The surface covered by this nanobody was a mostly helical face of flavin reductase from Micromonospora, running from asparagines at one end, through a largely nonpolar middle, to glutamates at the other. All structures and binding effects described here were predicted by computation, and none was measured in a laboratory.

Target sequence: MSSGPVEHVASRPTWRCRACGTAWPCSPAKLRLLAEYRENLPNLMVYLVTLREEAAEQLAGLGGSEPPTDLHRRFTDWVPARPR

Starting nanobody: EVQLVESGGGLVQPGGSLRLSCAASGFTLSRYFMAWFRQAPGKEREGVSGIFSRSGSTYYADSVKGRFTISSDNAKNTVYLQMNSLRPEDTAVYYCARRDLGSGISPSFEEGFYWGKGTLVTVSS

Residues are numbered sequentially along each chain, without an antibody numbering scheme. Initially, the binder's framework backbone hydrogen-bonded to target N40 and N43. Its CDR1 loop touched target V49, T50 and E53, CDR2 reached from M45 to E57, and CDR3 met N43, Y47, T50 and E54. Each mutant was made from, and compared with, the best design so far, called the incumbent.

## Mutant 1: S57A

Per the model, S57A in CDR2 probably enhanced recognition of the target. The serine had hydrogen-bonded to target E53, whereas alanine simply rested against it. CDR3 also shifted: the backbones of binder G104 and I105 bonded to target Y47, I105 met target W24, and binder L101 left target E54. The hydroxyl was apparently dispensable, although the gain may have arisen indirectly. This mutant became the incumbent.

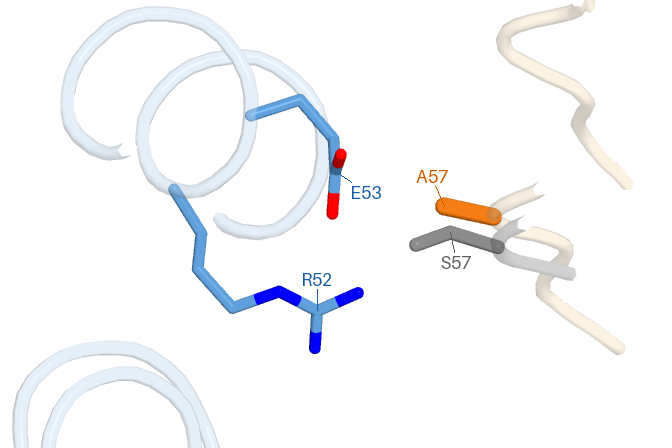
S57A beside target R52 and E53, with the old side chain gray, the new one orange and target residues blue. In every panel, a dashed line is a polar contact in that particular model; the discussion ignores those that don't recur across predictions.

## Mutant 2: P107V

What P107V in CDR3 did to predicted binding was essentially nothing. The proline had touched target E36, while valine found no steady partner. Binder R99, G104 and I105 also lost contacts, suggesting that this loop could rearrange at little cost. The incumbent stayed.

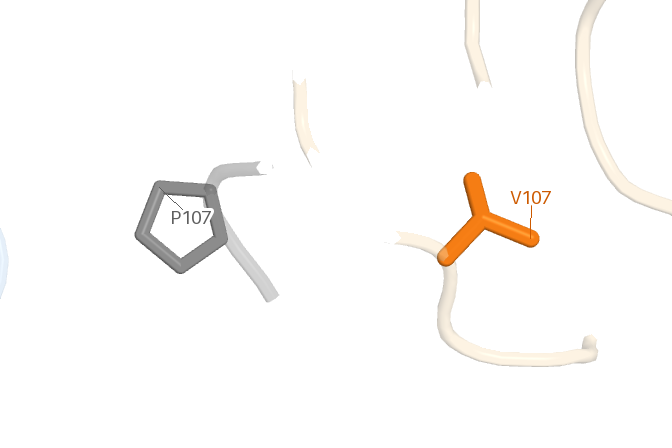
P107V, with the old binder laid onto the new pose and no target residue close enough to draw.

## Mutant 3: R54K and Y59E

With R54K and Y59E together in CDR2, the mutant was predicted to bind far more weakly, and no reliable pose emerged. Binder R54 had formed a salt bridge with target E57, and Y59 had covered target M45, V46 and V49. Lysine kept the positive charge, so placing glutamate against that nonpolar patch was the likelier problem, but the two effects were not separated.

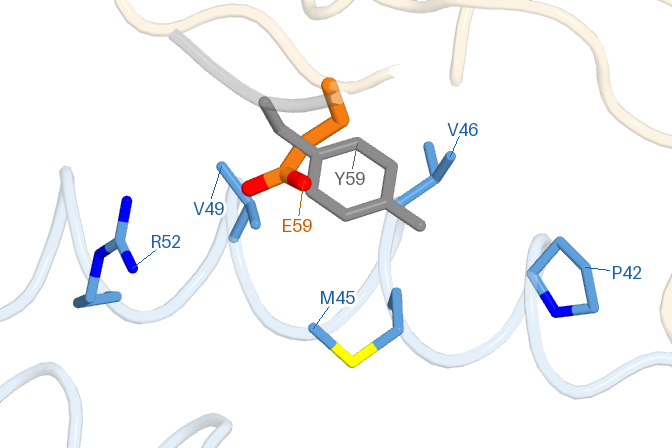
Y59E with target P42, M45, V46, V49 and R52.

## Mutant 4: A57N and R99Q

For A57N in CDR2 with R99Q in CDR3, the likely result was much worse binding. Binder A57 had touched target E53, while R99 had lain against target Y47 and T50 and hydrogen-bonded to the latter. The mutant could not be placed with confidence. Either crowding by asparagine or the loss of arginine's reach and charge could have been responsible.

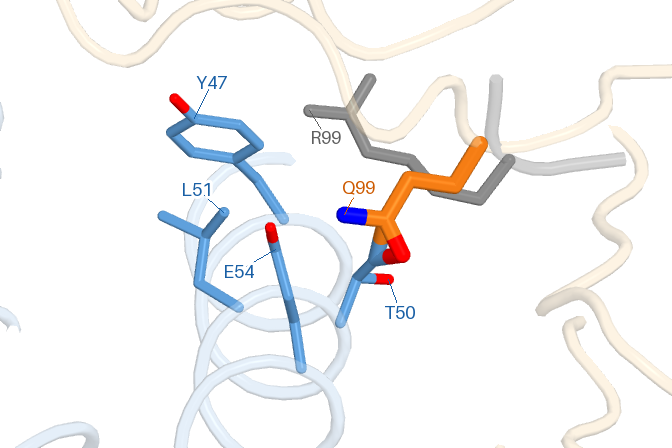
R99Q with target Y47, T50, L51 and E54.

## Mutant 5: F113G

The CDR3 mutant F113G was expected to associate less readily than the incumbent. Phenylalanine had covered target V46, which glycine could not reach. Binder L101 regained target E54, but R99 lost its hydrogen bond to target T50 and I105 left target W24. Removing the ring probably both uncovered a hydrophobic spot and loosened the loop.

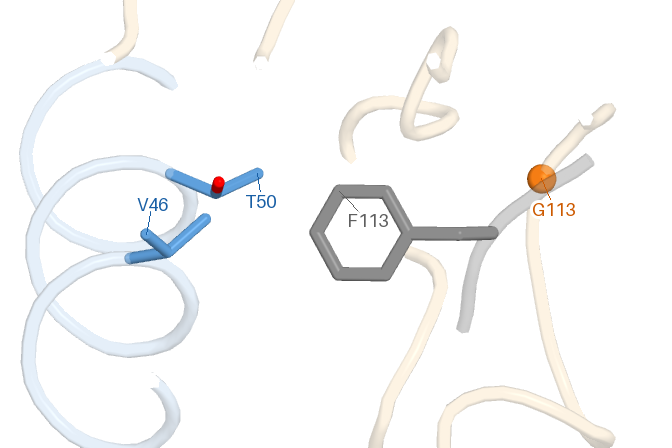
F113G with target V46 and T50.

## Mutant 6: R99F

In the R99F mutant, the modelled interaction was greatly weakened, leaving no dependable pose. Phenylalanine offered bulk to target Y47 and T50, but lacked arginine's flexibility, charge and hydrogen-bond donors. Because this substitution stood alone, it showed that position 99 was itself sensitive.

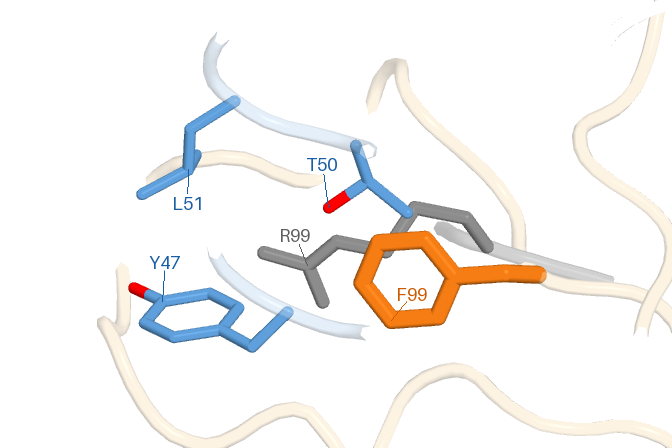
R99F with target Y47, T50 and L51.

## Mutant 7: L101R and F109S

Per the model, L101R with F109S, both in CDR3, probably impaired recognition severely. Binder L101 had no steady partner in the incumbent, whereas F109 leaned on target N43. The mutant had no trustworthy placement. Losing the large ring was a plausible cause, though the added charge could also have contributed.

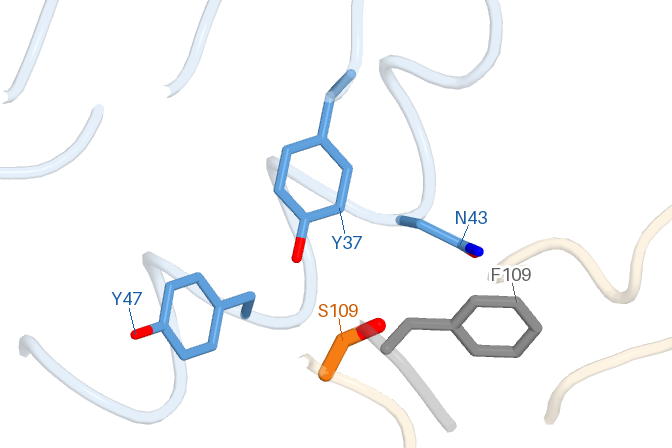
F109S with target Y37, N43 and Y47.

## Mutant 8: S108V

The effect of S108V in CDR3 was to reduce predicted binding. Neither serine nor valine held a steady target contact, so direct interactions did not explain the result. The backbone bonds from binder G104 and I105 to target Y47 disappeared, hinting that the branched side chain changed the loop's shape.

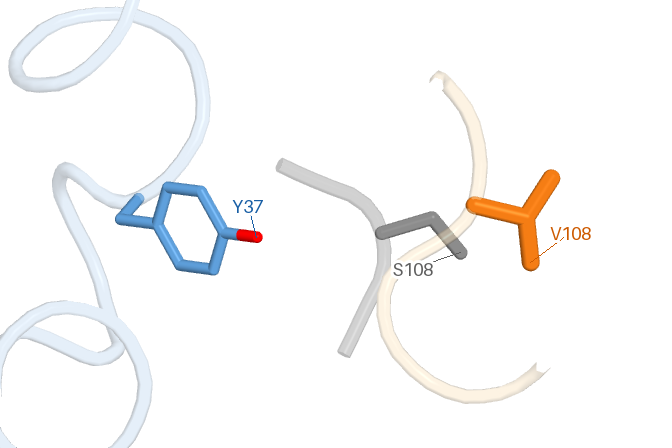
S108V near target Y37.

## Mutant 9: I105V

The CDR3 mutant I105V and the incumbent were predicted to bind about equally. Isoleucine had touched target V9 and W24, and its backbone had bonded to target Y47. Valine kept none of this, and binder G104 also released Y47. These contacts therefore seemed to contribute little, and the incumbent was retained.

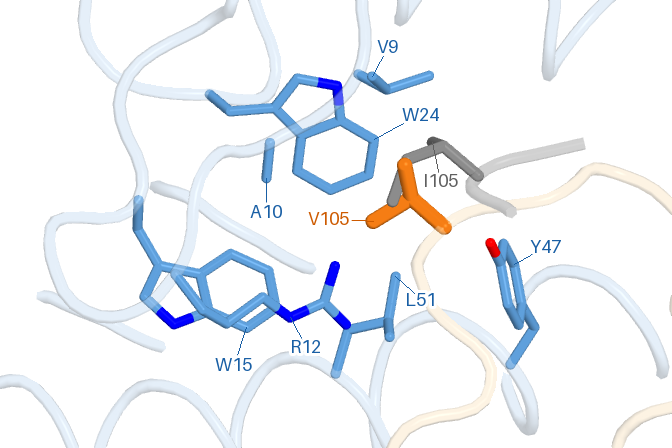
I105V with target residues including V9, W24, Y47 and L51.

## Mutant 10: F109Q

For F109Q, the forecast was much worse binding. The ring that had rested on target N43 gave way to a flexible amide, and the pose became uncertain. Although glutamine could in principle hydrogen-bond to asparagine, this site appeared to need a broad nonpolar surface.

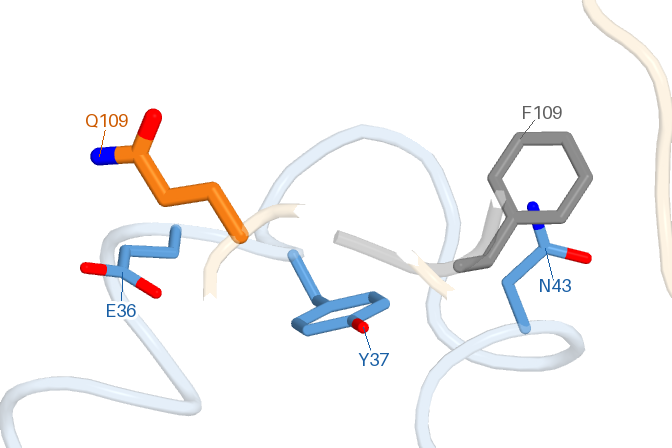
F109Q laid onto the earlier design's pose, with target E36, Y37 and N43.

## Mutant 11: P107V and F109N

The mutant combining P107V and F109N was expected to associate far less readily. Proline had touched target E36 and phenylalanine target N43, but the mutant found no convincing pose. Since P107V alone had been neutral, suspicion fell mainly on the small, polar asparagine.

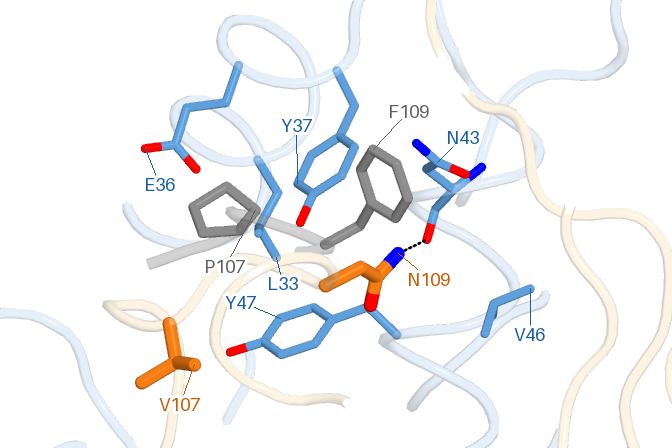
F109N and P107V with target residues including E36, Y37, N43 and Y47.

## Mutant 12: F109H

In the F109H mutant, the predicted interaction was weakened. Histidine only grazed target Y37 and Y47, in place of phenylalanine's contact with N43, and binder R99, G104 and I105 lost contacts too. The penalty was milder than with glutamine, perhaps because a flat ring, even a smaller and more polar one, preserved part of the fit.

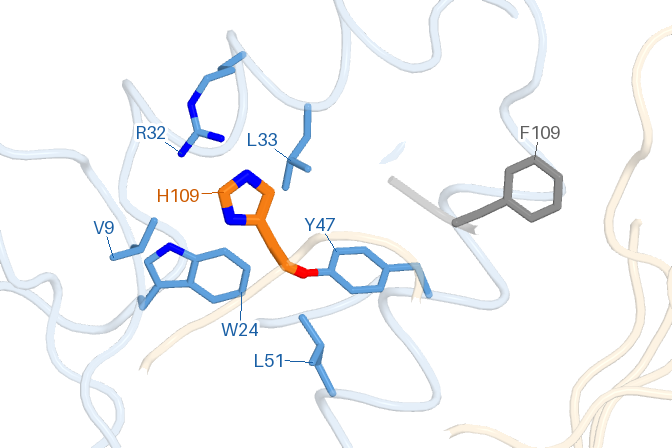
F109H, with the old binder laid onto the new pose, near target residues including W24, L33 and Y47.

## Mutant 13: R99L

Per the model, R99L probably impaired recognition severely, and no reliable complex was obtained. Leucine could mimic part of the hydrocarbon stem that arginine laid against target Y47 and T50, but not its charged tip. As with phenylalanine, hydrophobicity was apparently not enough.

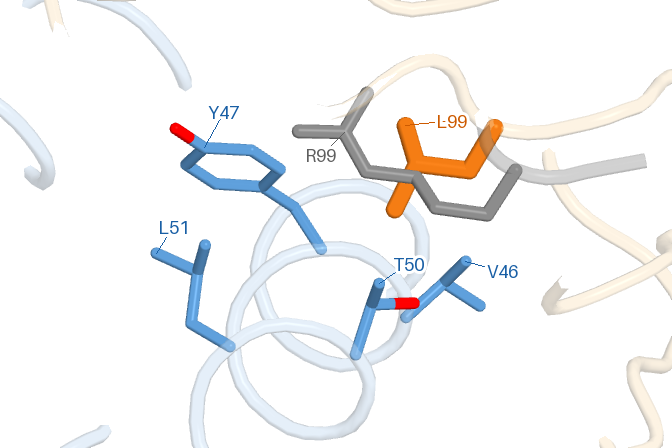
R99L with target V46, Y47, T50 and L51.

## Mutant 14: F109S

What F109S alone did to predicted binding was reduce it sharply. Serine supplied almost none of the surface that phenylalanine had presented to target N43, and the binder's placement was again unresolved. This substitution was thus sufficient to account for mutant 7, leaving the effect of L101R unknown.

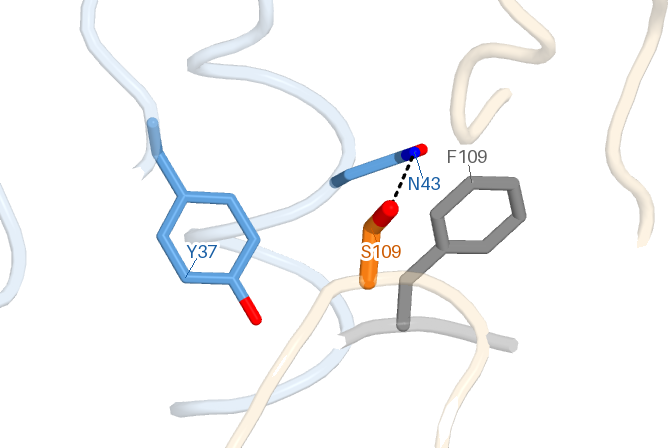
F109S with target Y37 and N43.

## Mutant 15: F52Y and I105M

With F52Y in CDR2 and I105M in CDR3, the mutant was predicted to bind more tightly. Tyrosine kept the ring's contacts with target E53 and E57 and added a hydrogen bond to E57. Methionine lost isoleucine's contacts with target V9, W24 and Y47, while binder G104 left Y47 and L101 returned to target E54. The new hydrogen bond was an attractive explanation, but neither substitution was tested alone. Both were carried forward.

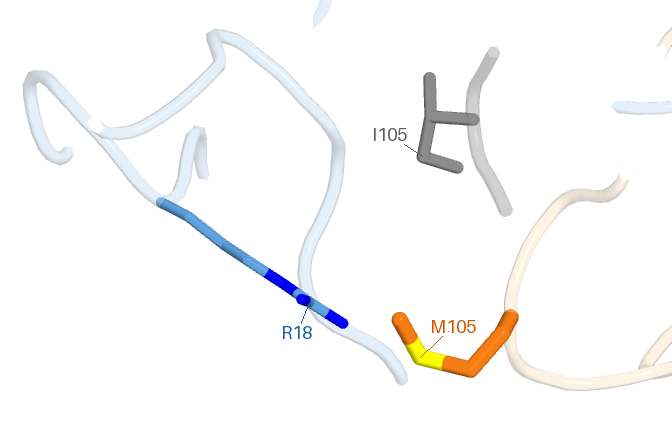
I105M, with the old binder laid onto the new pose, near target R18.

## Mutant 16: Y59M

For Y59M in CDR2, the likely result was better binding. Methionine covered target M45, V46 and V49, as tyrosine had. Binder A61 now reached target P42, D62 reached A81 and F109 reached V46, although R99 left Y47. A flexible, nonpolar side chain may have let the binder settle more closely on this patch. This mutant became the incumbent.

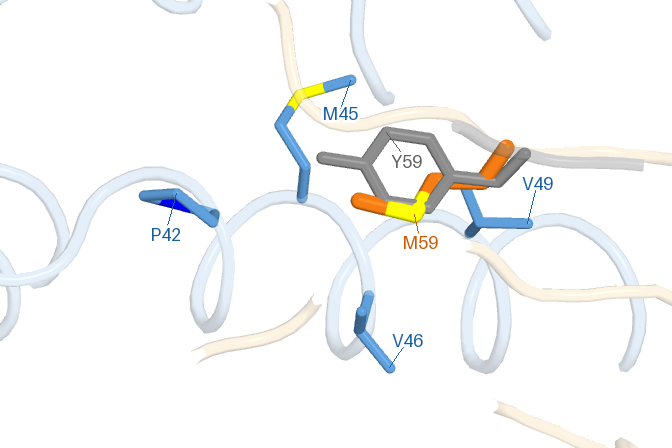
Y59M with target P42, M45, V46 and V49.

## Mutant 17: R99N and F109Y

The mutant carrying R99N and F109Y was expected to associate far less readily, and it lacked a credible pose. Binder R99 had touched target T50, while F109 had nestled among target Y37, N43, V46 and Y47. Earlier losses at position 99 made asparagine suspect, so the cost of tyrosine's extra hydroxyl remained unknown.

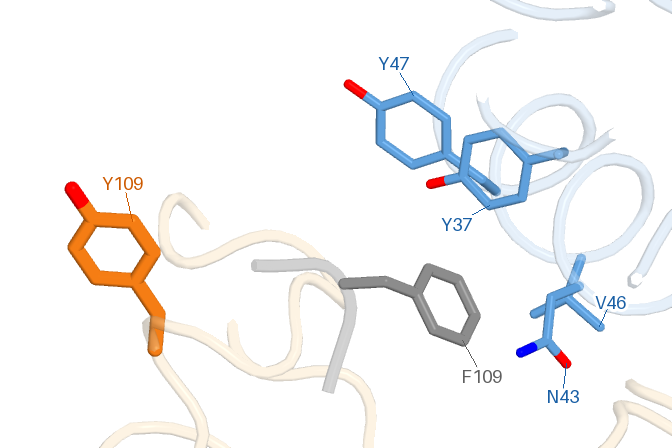
F109Y laid onto the earlier design's pose, with target Y37, N43, V46 and Y47.

## What the target wanted

The best design was mutant 16, which carried F52Y, S57A, Y59M and I105M. It was predicted to bind far better than the starting nanobody, with a confidently modelled interface.

Final nanobody: EVQLVESGGGLVQPGGSLRLSCAASGFTLSRYFMAWFRQAPGKEREGVSGIYSRSGATMYADSVKGRFTISSDNAKNTVYLQMNSLRPEDTAVYYCARRDLGSGMSPSFEEGFYWGKGTLVTVSS

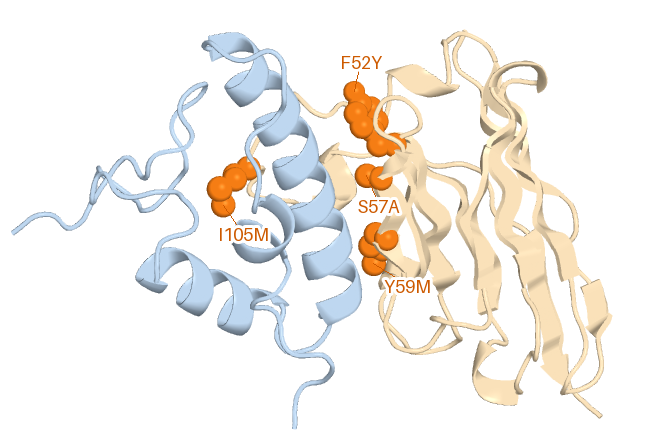
The final complex, with the target pale blue, the binder pale orange and side chains that differ from the start as orange spheres.

The predictions favored nonpolar cover for the middle of the helical face: methionine at binder position 59 over target M45, V46 and V49, phenylalanine at 113 on V46, and phenylalanine at 109 among Y37, N43, V46 and Y47. They also favored arginine at binder position 99, beside target T50, although its lone contact in the final design did not fully explain that preference.

At the acidic end, the favored design set binder Y52, R54 and S55 against target E53 and E57 as polar partners, with a small alanine at 57. Binder F33 and F37 added nonpolar contacts, and the framework hydrogen-bonded to target N40 and N43, but these were never varied.

Binder positions 105 and 107 tolerated the changes tried. The predictions argued against small or polar residues at 109, nonpolar replacements at 99, glycine at 113, valine at 108 and, less certainly, a negative charge at 59.